# Interface mutations in a minibinder against an HxlR family regulator

The target was a DNA-binding HxlR family transcriptional regulator from Bacillales.

Target sequence: MSDPNAQYGFNSKIFPCATELAISLLSGRWKMTIIWKLRDGKKRYGELKSSIPGITHKMLAQQLRELEEIGILQRYVYPVVPPKVEYELTALGHGLTPILEQLDQWGEHFRLPERESLLSNR

Starting minibinder sequence: EEELERELDLADRILEKMPPEEAKEFYEANWEVILIVIGEVKVSEEERRRRVRRFRRLFEEFKRKLAQ

This is the structural model for those sequences.
């Protein structure tokens, strides 16, 4: 019996189970998309912004700070003029990629009929 | 500020369609403000206002060019 009353926490929030914590940390419109865009390697800030339709600079910056605080991604700032900024998933962040793949597969259950002309914007 | 966000987004779209050499000063001004917004460059509030004013001046100039 190692811990019958295990608790899970981040930033002063306490959760009774790890799944509930994970859902809370990843909640919101943009975090999973950002993680997915970074799955194949480091990207510059502008590359990320361009690849996520509808996200603003303010929202992207906020989401990146939150993901960095959680430890899912890390930021690289290069000492050139003007500064170059890149983001990359950490090992913790890469652990989420197969989970997101399975969520995507599950979501295929809700695919709309063939006549949808705008889904290619995904 | 919501207005600044909209201006930066629109500027990004304009700059994607222009040769860099035709919009170098505007590109640099836009990126400098973005760096402040995303927290990579920390400047005084006074300096921030100066850079935003410069960006807006250049943006108005390029908006007029696009209307031609």
């Amino acid at each position: 019996m190692s811990d019958p009353n295990a608790q899970y926490g981040f930033n002063s929030k306490i959760f009774p189970c790890a799944t509930e914590l994970a859902i809370s940390l990843l909640s919101g419109r943009w975090k999973m998309t950002i993680i997915w865009k970074l799955r194949d390697g480091k990207k510059r800030y502008g590359e990320l912004k361009s690849s996520i339709p509808g996200i603003t600079h303010k929202m992207l910056a906020q989401q990146l700070r939150e993901l960095e605080e959680i430890g899912i991604l890390q930021r690289y700032v290069y000492p050139v003029v003007p500064p170059k900024v890149e983001y990359e998933l950490t090992a913790l962040g890469h652990g989420l990629t197969p989970i997101l793949e399975q969520l995507d597969q599950w979501g295929e259950h809700f695919r709309l009929p063939e006549r949808e002309s705008l889904l290619s914007n995904r | 500020e919501e207005e600044l966000e909209r201006e930066l987004d629109l500027a990004d779209r304009i700059l994607e369609k222009m040769p860099p050499e035709e919009a170098k000063e505007f590109y640099e001004a836009n990126w400098e403000v973005i760096l402040i917004v995303i927290g990579e460059v920390k400047v005084s509030e006074e300096e921030r206002r100066r850079r935003v004013r410069r960006f807006r001046r250049l943006f108005e100039e390029f908006k007029r060019k696009l209307a031609q």

All structures and binding effects reported here were predicted by computation, not measured.

## Binder helices 1 and 2

Round 1 made I38A in binder helix 2. The starting design had no reliably predicted position on the target, so no contacts could be assigned to Ile38. The mutation was disfavored by the calculation. The variant could not be placed with confidence either, leaving the result without a structural explanation.

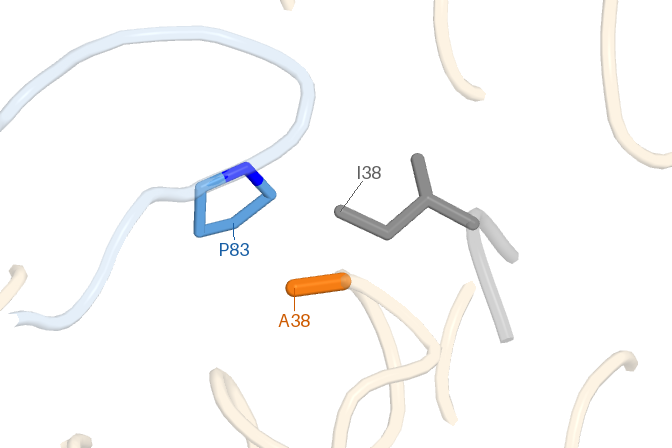
I38A near target Pro83, with the old binder laid onto the new pose; in close-ups the old side chain is gray, the new one orange and target residues blue. Only one of the repeated predictions is pictured each time, with dashes for its possible hydrogen bonds; the description keeps to bonds found in a majority of the models.

In round 2, L35Q put a polar amide in place of Leu35, a helix 2 residue whose partners were likewise unknown. The calculation disfavored it relative to the starting design. The complex remained uncertain, so a loss of useful nonpolar surface was only a possible cause.

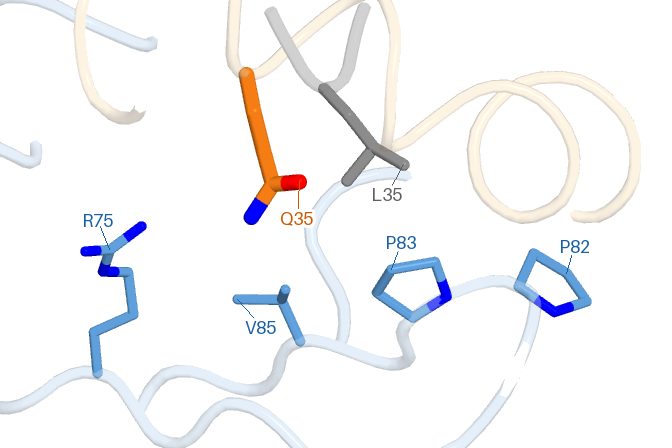
L35Q with target Arg75, Pro82, Pro83 and Val85.

Round 3 tested L8V in helix 1, where Leu8 also had no assignable contacts. It was disfavored, and the starting sequence remained the best design so far. No dependable binding mode emerged. Valine is shorter than leucine and less suited to a helix, and either property may have mattered.

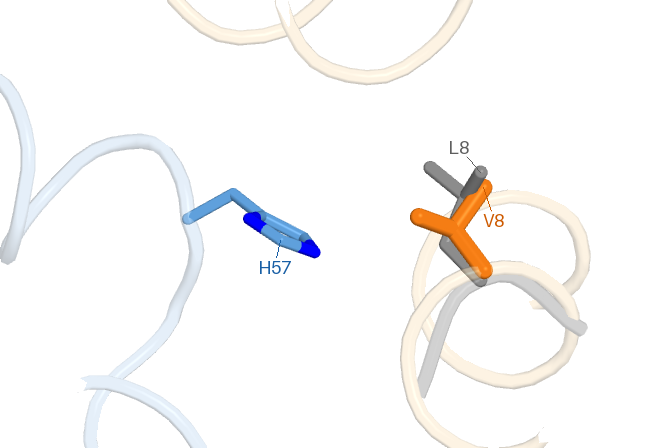
L8V beside target His57, with the old binder laid onto the new pose.

Round 4 introduced E5W, exchanging a helix 1 glutamate of undefined contacts for a large aromatic residue. The calculation strongly favored this mutation, and it was carried forward. The binder now had a defined position, with Trp5 lying against target His57 and Lys58. The broad indole ring probably provided an anchor, since it can cover both a histidine ring and the aliphatic stem of a lysine in a way that glutamate cannot.

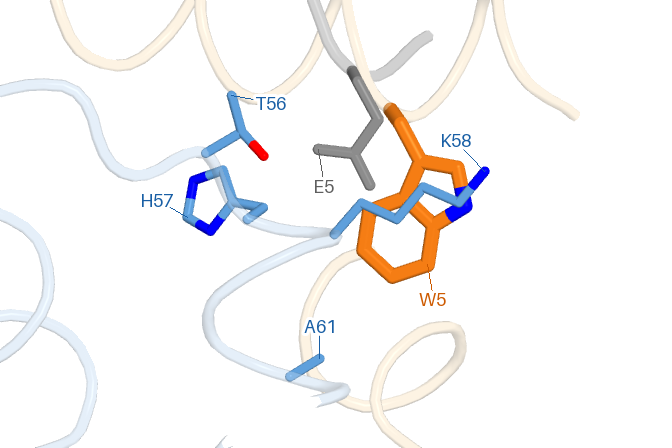
E5W with target Thr56, His57, Lys58 and Ala61.

## The target surfaces around Tyr45 and His57

Round 5 repeated I38A, now on the E5W design, in which binder Ile38 rested against target Tyr45 and Ala61. The mutation was strongly disfavored, and the binder could no longer be placed reliably. In this background, the isoleucine apparently supplied nonpolar packing that a methyl group alone could not replace.

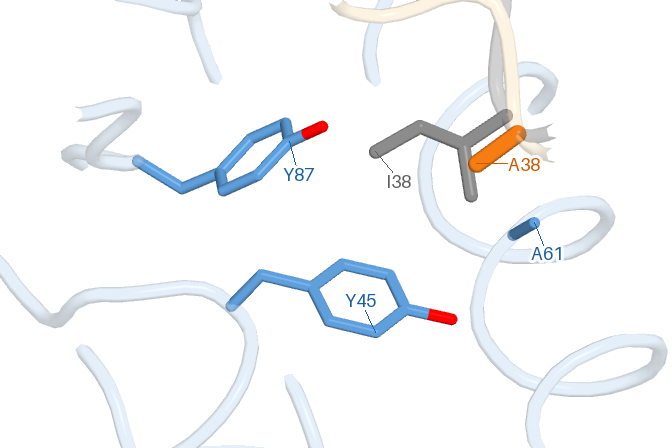
I38A with target Tyr45, Ala61 and Tyr87.

The pair R13L/E40M followed in round 6. Binder Arg13, in helix 1, had no persistent target contact, while the loop residue Glu40 formed a salt bridge with target Arg75 and packed against Arg75 and Val85. The calculation disfavored the pair relative to the E5W design. Leu13 did not engage the target, and Met40 only grazed target Arg75 and Val77. Giving up a salt bridge for so little packing was a plausible cost, although this round did not separate the mutations.

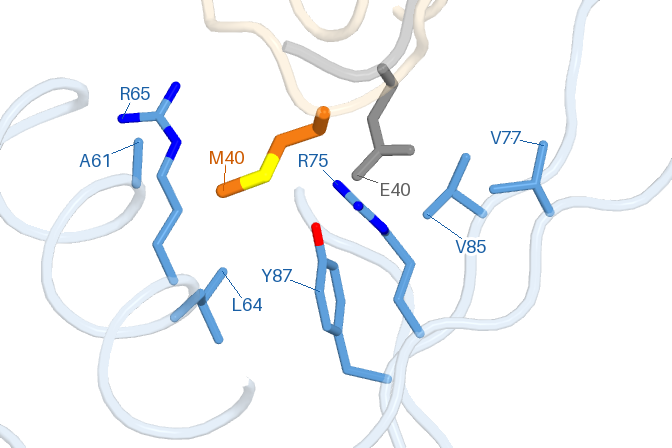
E40M with surrounding target residues, including Arg75, Val77, Val85 and Tyr87.

Round 7 tested D12E/I34R. Binder Asp12 formed a salt bridge with target Lys49 and both hydrogen-bonded to and packed against His57; binder Ile34 lay against target Tyr45 and His57. The combination was strongly disfavored and left no well-defined complex. The longer glutamate may have misaligned the polar contacts, or arginine may have brought charge into a site suited to hydrocarbon. Neither could be singled out.

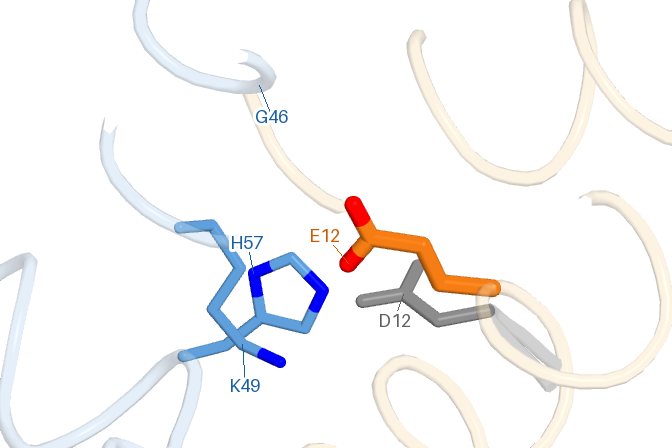
D12E with target Gly46, Lys49 and His57, the variant laid onto the earlier design's pose.

In round 8, E2Q neutralized binder Glu2, which ran alongside target Lys58 and formed a salt bridge with it. The calculation strongly disfavored the change, and the binder's placement became uncertain. Because glutamine is nearly the same size as glutamate, the negative charge was probably what mattered opposite this lysine.

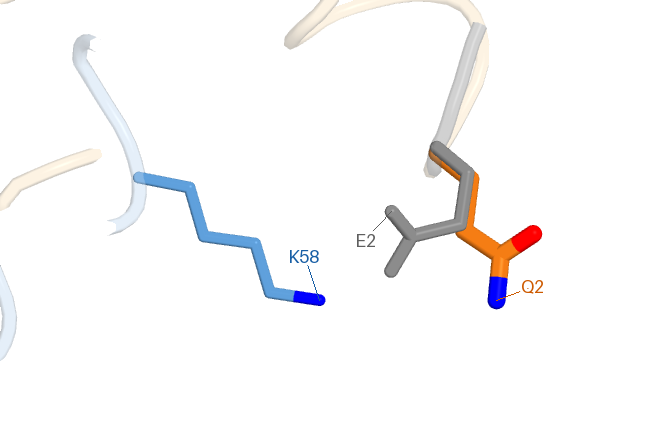
E2Q beside target Lys58.

Round 9 made L8I/I38W, altering binder Leu8, which touched target His57, and binder Ile38, which touched target Tyr45 and Ala61. This variant was strongly disfavored, and its contacts could not be assigned. Tryptophan may have been too bulky at position 38, and a β-branched residue may have fitted poorly at position 8, but their separate effects were unresolved.

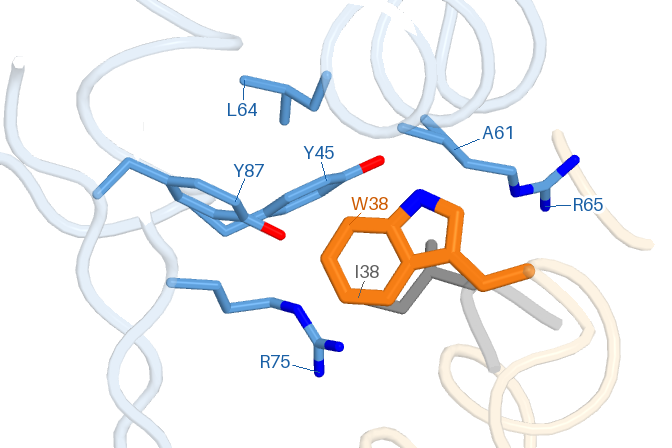
I38W with nearby target residues, including Tyr45, Ala61, Arg65 and Tyr87.

## The binder loop opposite target Arg75

Round 10 removed two negative charges with D12A/E40N. Binder Asp12 had engaged target Lys49 and His57, and binder Glu40 had engaged target Arg75 and Val85. The calculation strongly disfavored the variant and found no convincing arrangement for it. Neither replacement can form a salt bridge, a likely handicap against this basic surface, though the share of each was unknown.

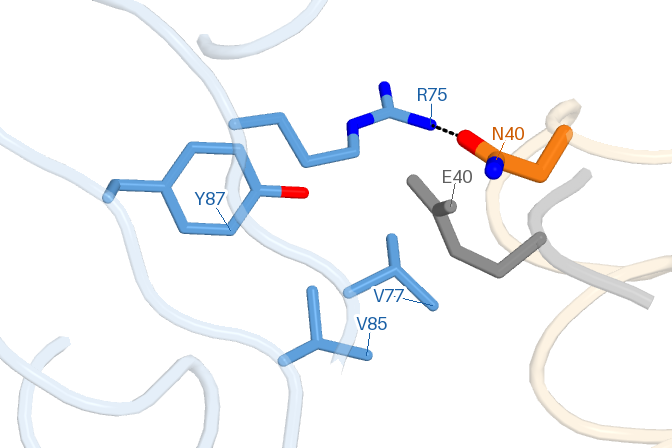
E40N with target Arg75, Val77, Val85 and Tyr87.

Round 11 applied E40M by itself to the E5W design, again replacing the glutamate that paired with target Arg75 and touched Val85. It was strongly disfavored, and the binding mode was no longer defined. With binder Ile38 present, methionine seemingly could not make up for the lost salt bridge. The contacts did not explain why the penalty had been milder alongside R13L.

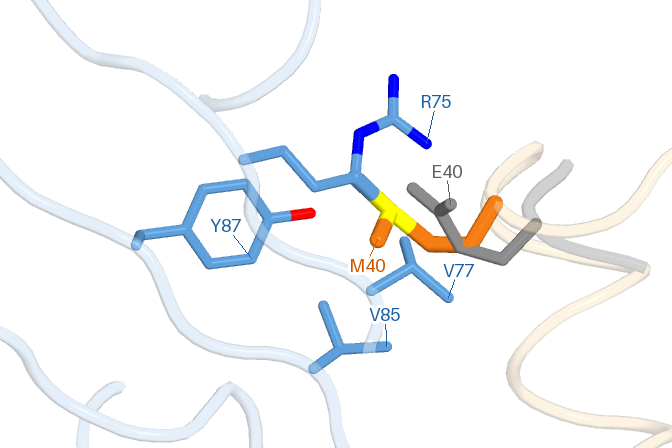
E40M with target Arg75, Val77, Val85 and Tyr87.

Round 12 combined I38A/E40M, replacing both the isoleucine that sat against target Tyr45 and Ala61 and the glutamate that met target Arg75 and Val85. The pair was strongly favored by the calculation, making E5W/I38A/E40M the best design so far.

Ala38 only brushed target Ala61 and Arg65, but Met40 now packed against Tyr45 as well as Arg75 and Val85. Elsewhere, binder Leu8 lost its close contact with target His57. Each mutation had been strongly disfavored alone in the same background, so the gain depended on their combination. Most likely, shrinking residue 38 opened a path for the flexible, nonpolar methionine to reach the tyrosine ring. On this reading, alanine alone left a gap, while methionine alone found the space occupied.

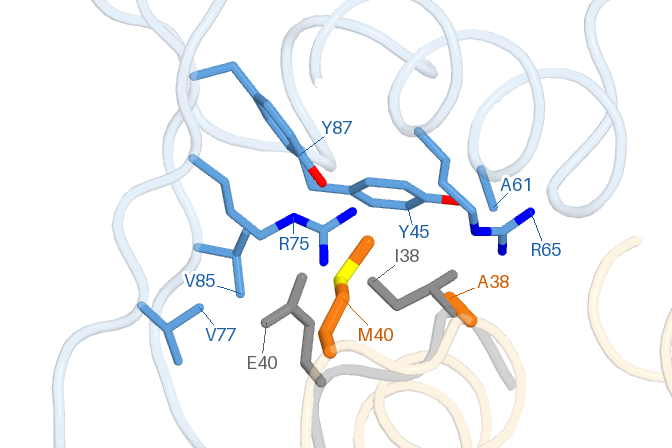
I38A/E40M with nearby target residues, including Tyr45, Ala61, Arg65, Arg75 and Val85.

## Binder positions around target His57

In round 13, W5E restored the original glutamate in place of binder Trp5, which covered target His57 and Lys58. The calculation strongly disfavored the reversion, and the binder lost its defined position. The rearranged packing around target Tyr45 thus appeared to be no substitute for the aromatic anchor, even though glutamate offered a charge complementary to Lys58.

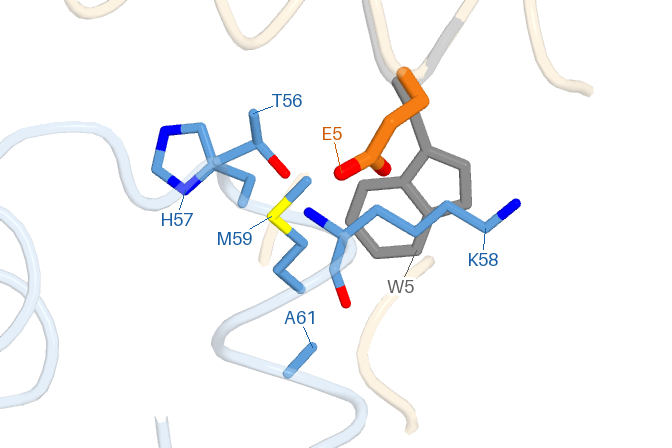
W5E near target Thr56, His57, Lys58 and Ala61, the variant laid onto the earlier design's pose.

Round 14 introduced N30R in helix 2, where Asn30 made no consistent contact with the target. The mutation was neither favored nor disfavored and was not kept. Arg30 made glancing contact with target His57, binder Leu8 regained its packing there, and binder Trp5 reached target Ala61. These additions may have been too peripheral to matter, or were offset by placing a positive charge near a basic surface.

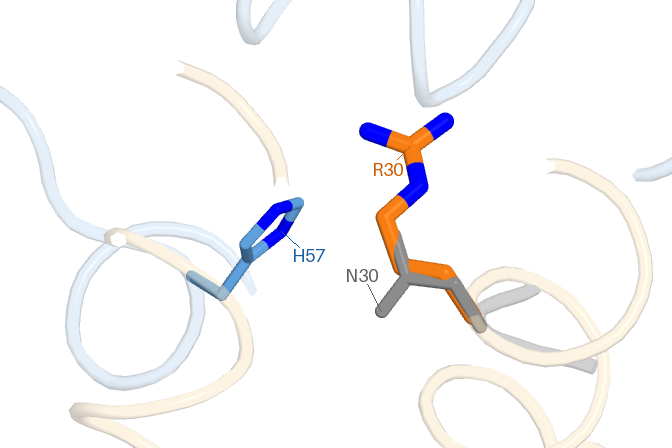
N30R beside target His57.

Round 15 tested L8K at a leucine that, in the best design so far, only lightly touched target His57. It was strongly disfavored, and no reliable complex was obtained. So slight a contact did not by itself explain the penalty. Lysine may have been repelled by the target's lysines, or leucine's shape may have supported neighboring binder side chains, which would also fit the earlier results with valine and isoleucine.

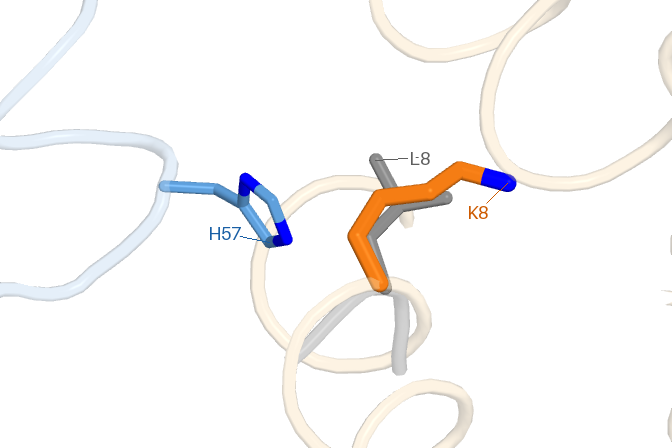
L8K beside target His57.

## Binder helix 3 and the faces of helices 1 and 2

In round 16, R49E reversed the charge of binder Arg49, a helix 3 residue with no lasting target contact. The calculation was essentially indifferent, and arginine was retained. Glu49 did not engage the target either, suggesting that this position lay too far from the interface for its charge to matter much.

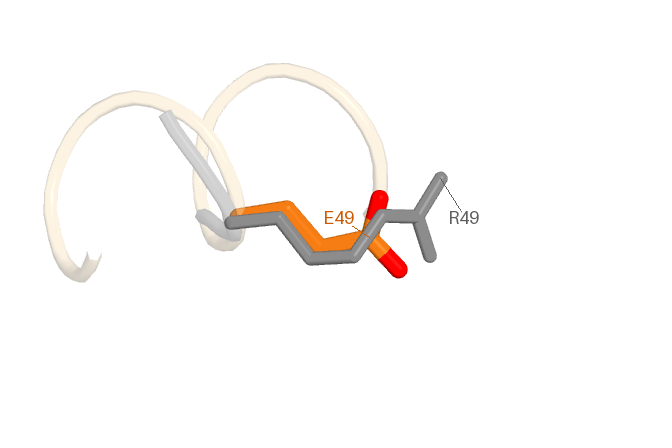
R49E in the binder, with no target residue close enough to be drawn.

Round 17 made D12L, replacing the aspartate that paired with target Lys49 and hydrogen-bonded to His57. The mutation was strongly disfavored and left the binder without a trustworthy placement. Leucine can make neither polar interaction. Together with the paired mutations that included D12E and D12A, this suggested a need for a short, acidic side chain.

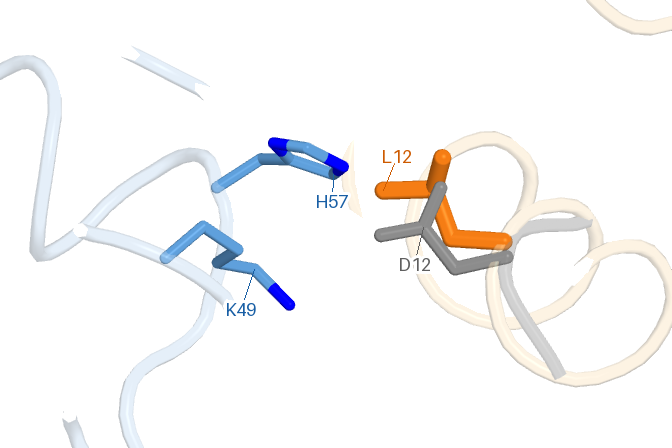
D12L with target Lys49 and His57, the variant laid onto the earlier design's pose.

Round 18 tested A38M, enlarging a binder residue that only skimmed target Ala61 and Arg65. The calculation strongly disfavored it, and alanine was kept. Met38 packed against target Tyr45 and Ala61, much as isoleucine had, while binder Met40 lost its contact with Tyr45. This supported the inference that positions 38 and 40 competed for the tyrosine, and that Met40 helped only when its neighbor left room.

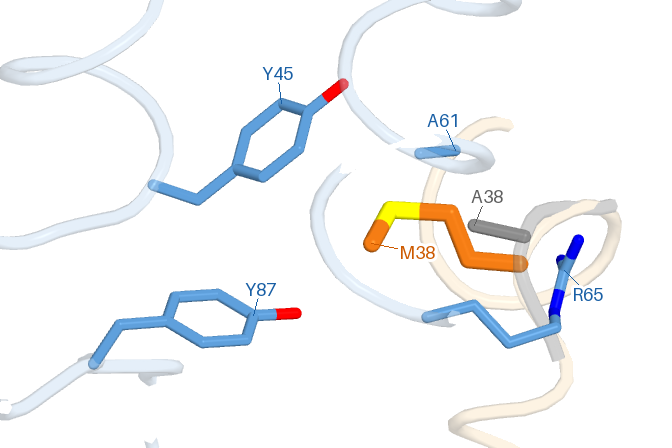
A38M with target Tyr45, Ala61, Arg65 and Tyr87.

## The whole interface

The best design overall was E5W/I38A/E40M. It was strongly favored over the starting design by the calculation and had a confidently predicted interface.

Final minibinder sequence: EEELWRELDLADRILEKMPPEEAKEFYEANWEVILIVAGMVKVSEEERRRRVRRFRRLFEEFKRKLAQ

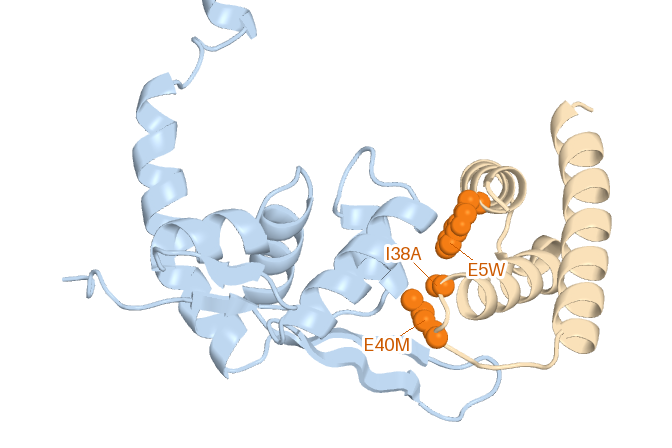
The whole final complex, with the target pale blue, the binder pale orange and the side chains that differ from the start as orange spheres.

Against target Lys49, His57 and Lys58, the predictions favored a binder helix carrying an aromatic anchor among acidic residues. Trp5 covered target His57 and Lys58, Glu2 paired with target Lys58, and Asp12 engaged target Lys49 and His57. Binder Asp9, which was never mutated, also formed a salt bridge with target Lys49, packed against Thr56 and His57, and hydrogen-bonded to the His57 backbone.

Around target Tyr45, the predictions favored nonpolar packing without crowding, achieved by a long, flexible Met40 together with a small Ala38. Binder Trp31 lay against target Tyr45, Pro82 and Val85 and hydrogen-bonded to the Pro83 backbone. Binder Ile34 spanned target Tyr45 and His57, and binder Leu35 met target Pro83. The case for hydrophobic residues at positions 31, 34 and 35 rested mainly on these modelled contacts, since none was mutated alone in a well-defined complex.

The predictions argued against removing the negative charge at binder position 2 or 12, giving up Trp5, or replacing Leu8 with valine or lysine. They also argued against choosing residues 38 and 40 independently: both a small residue 38 beside Glu40 and a bulky one beside Met40 were disfavored.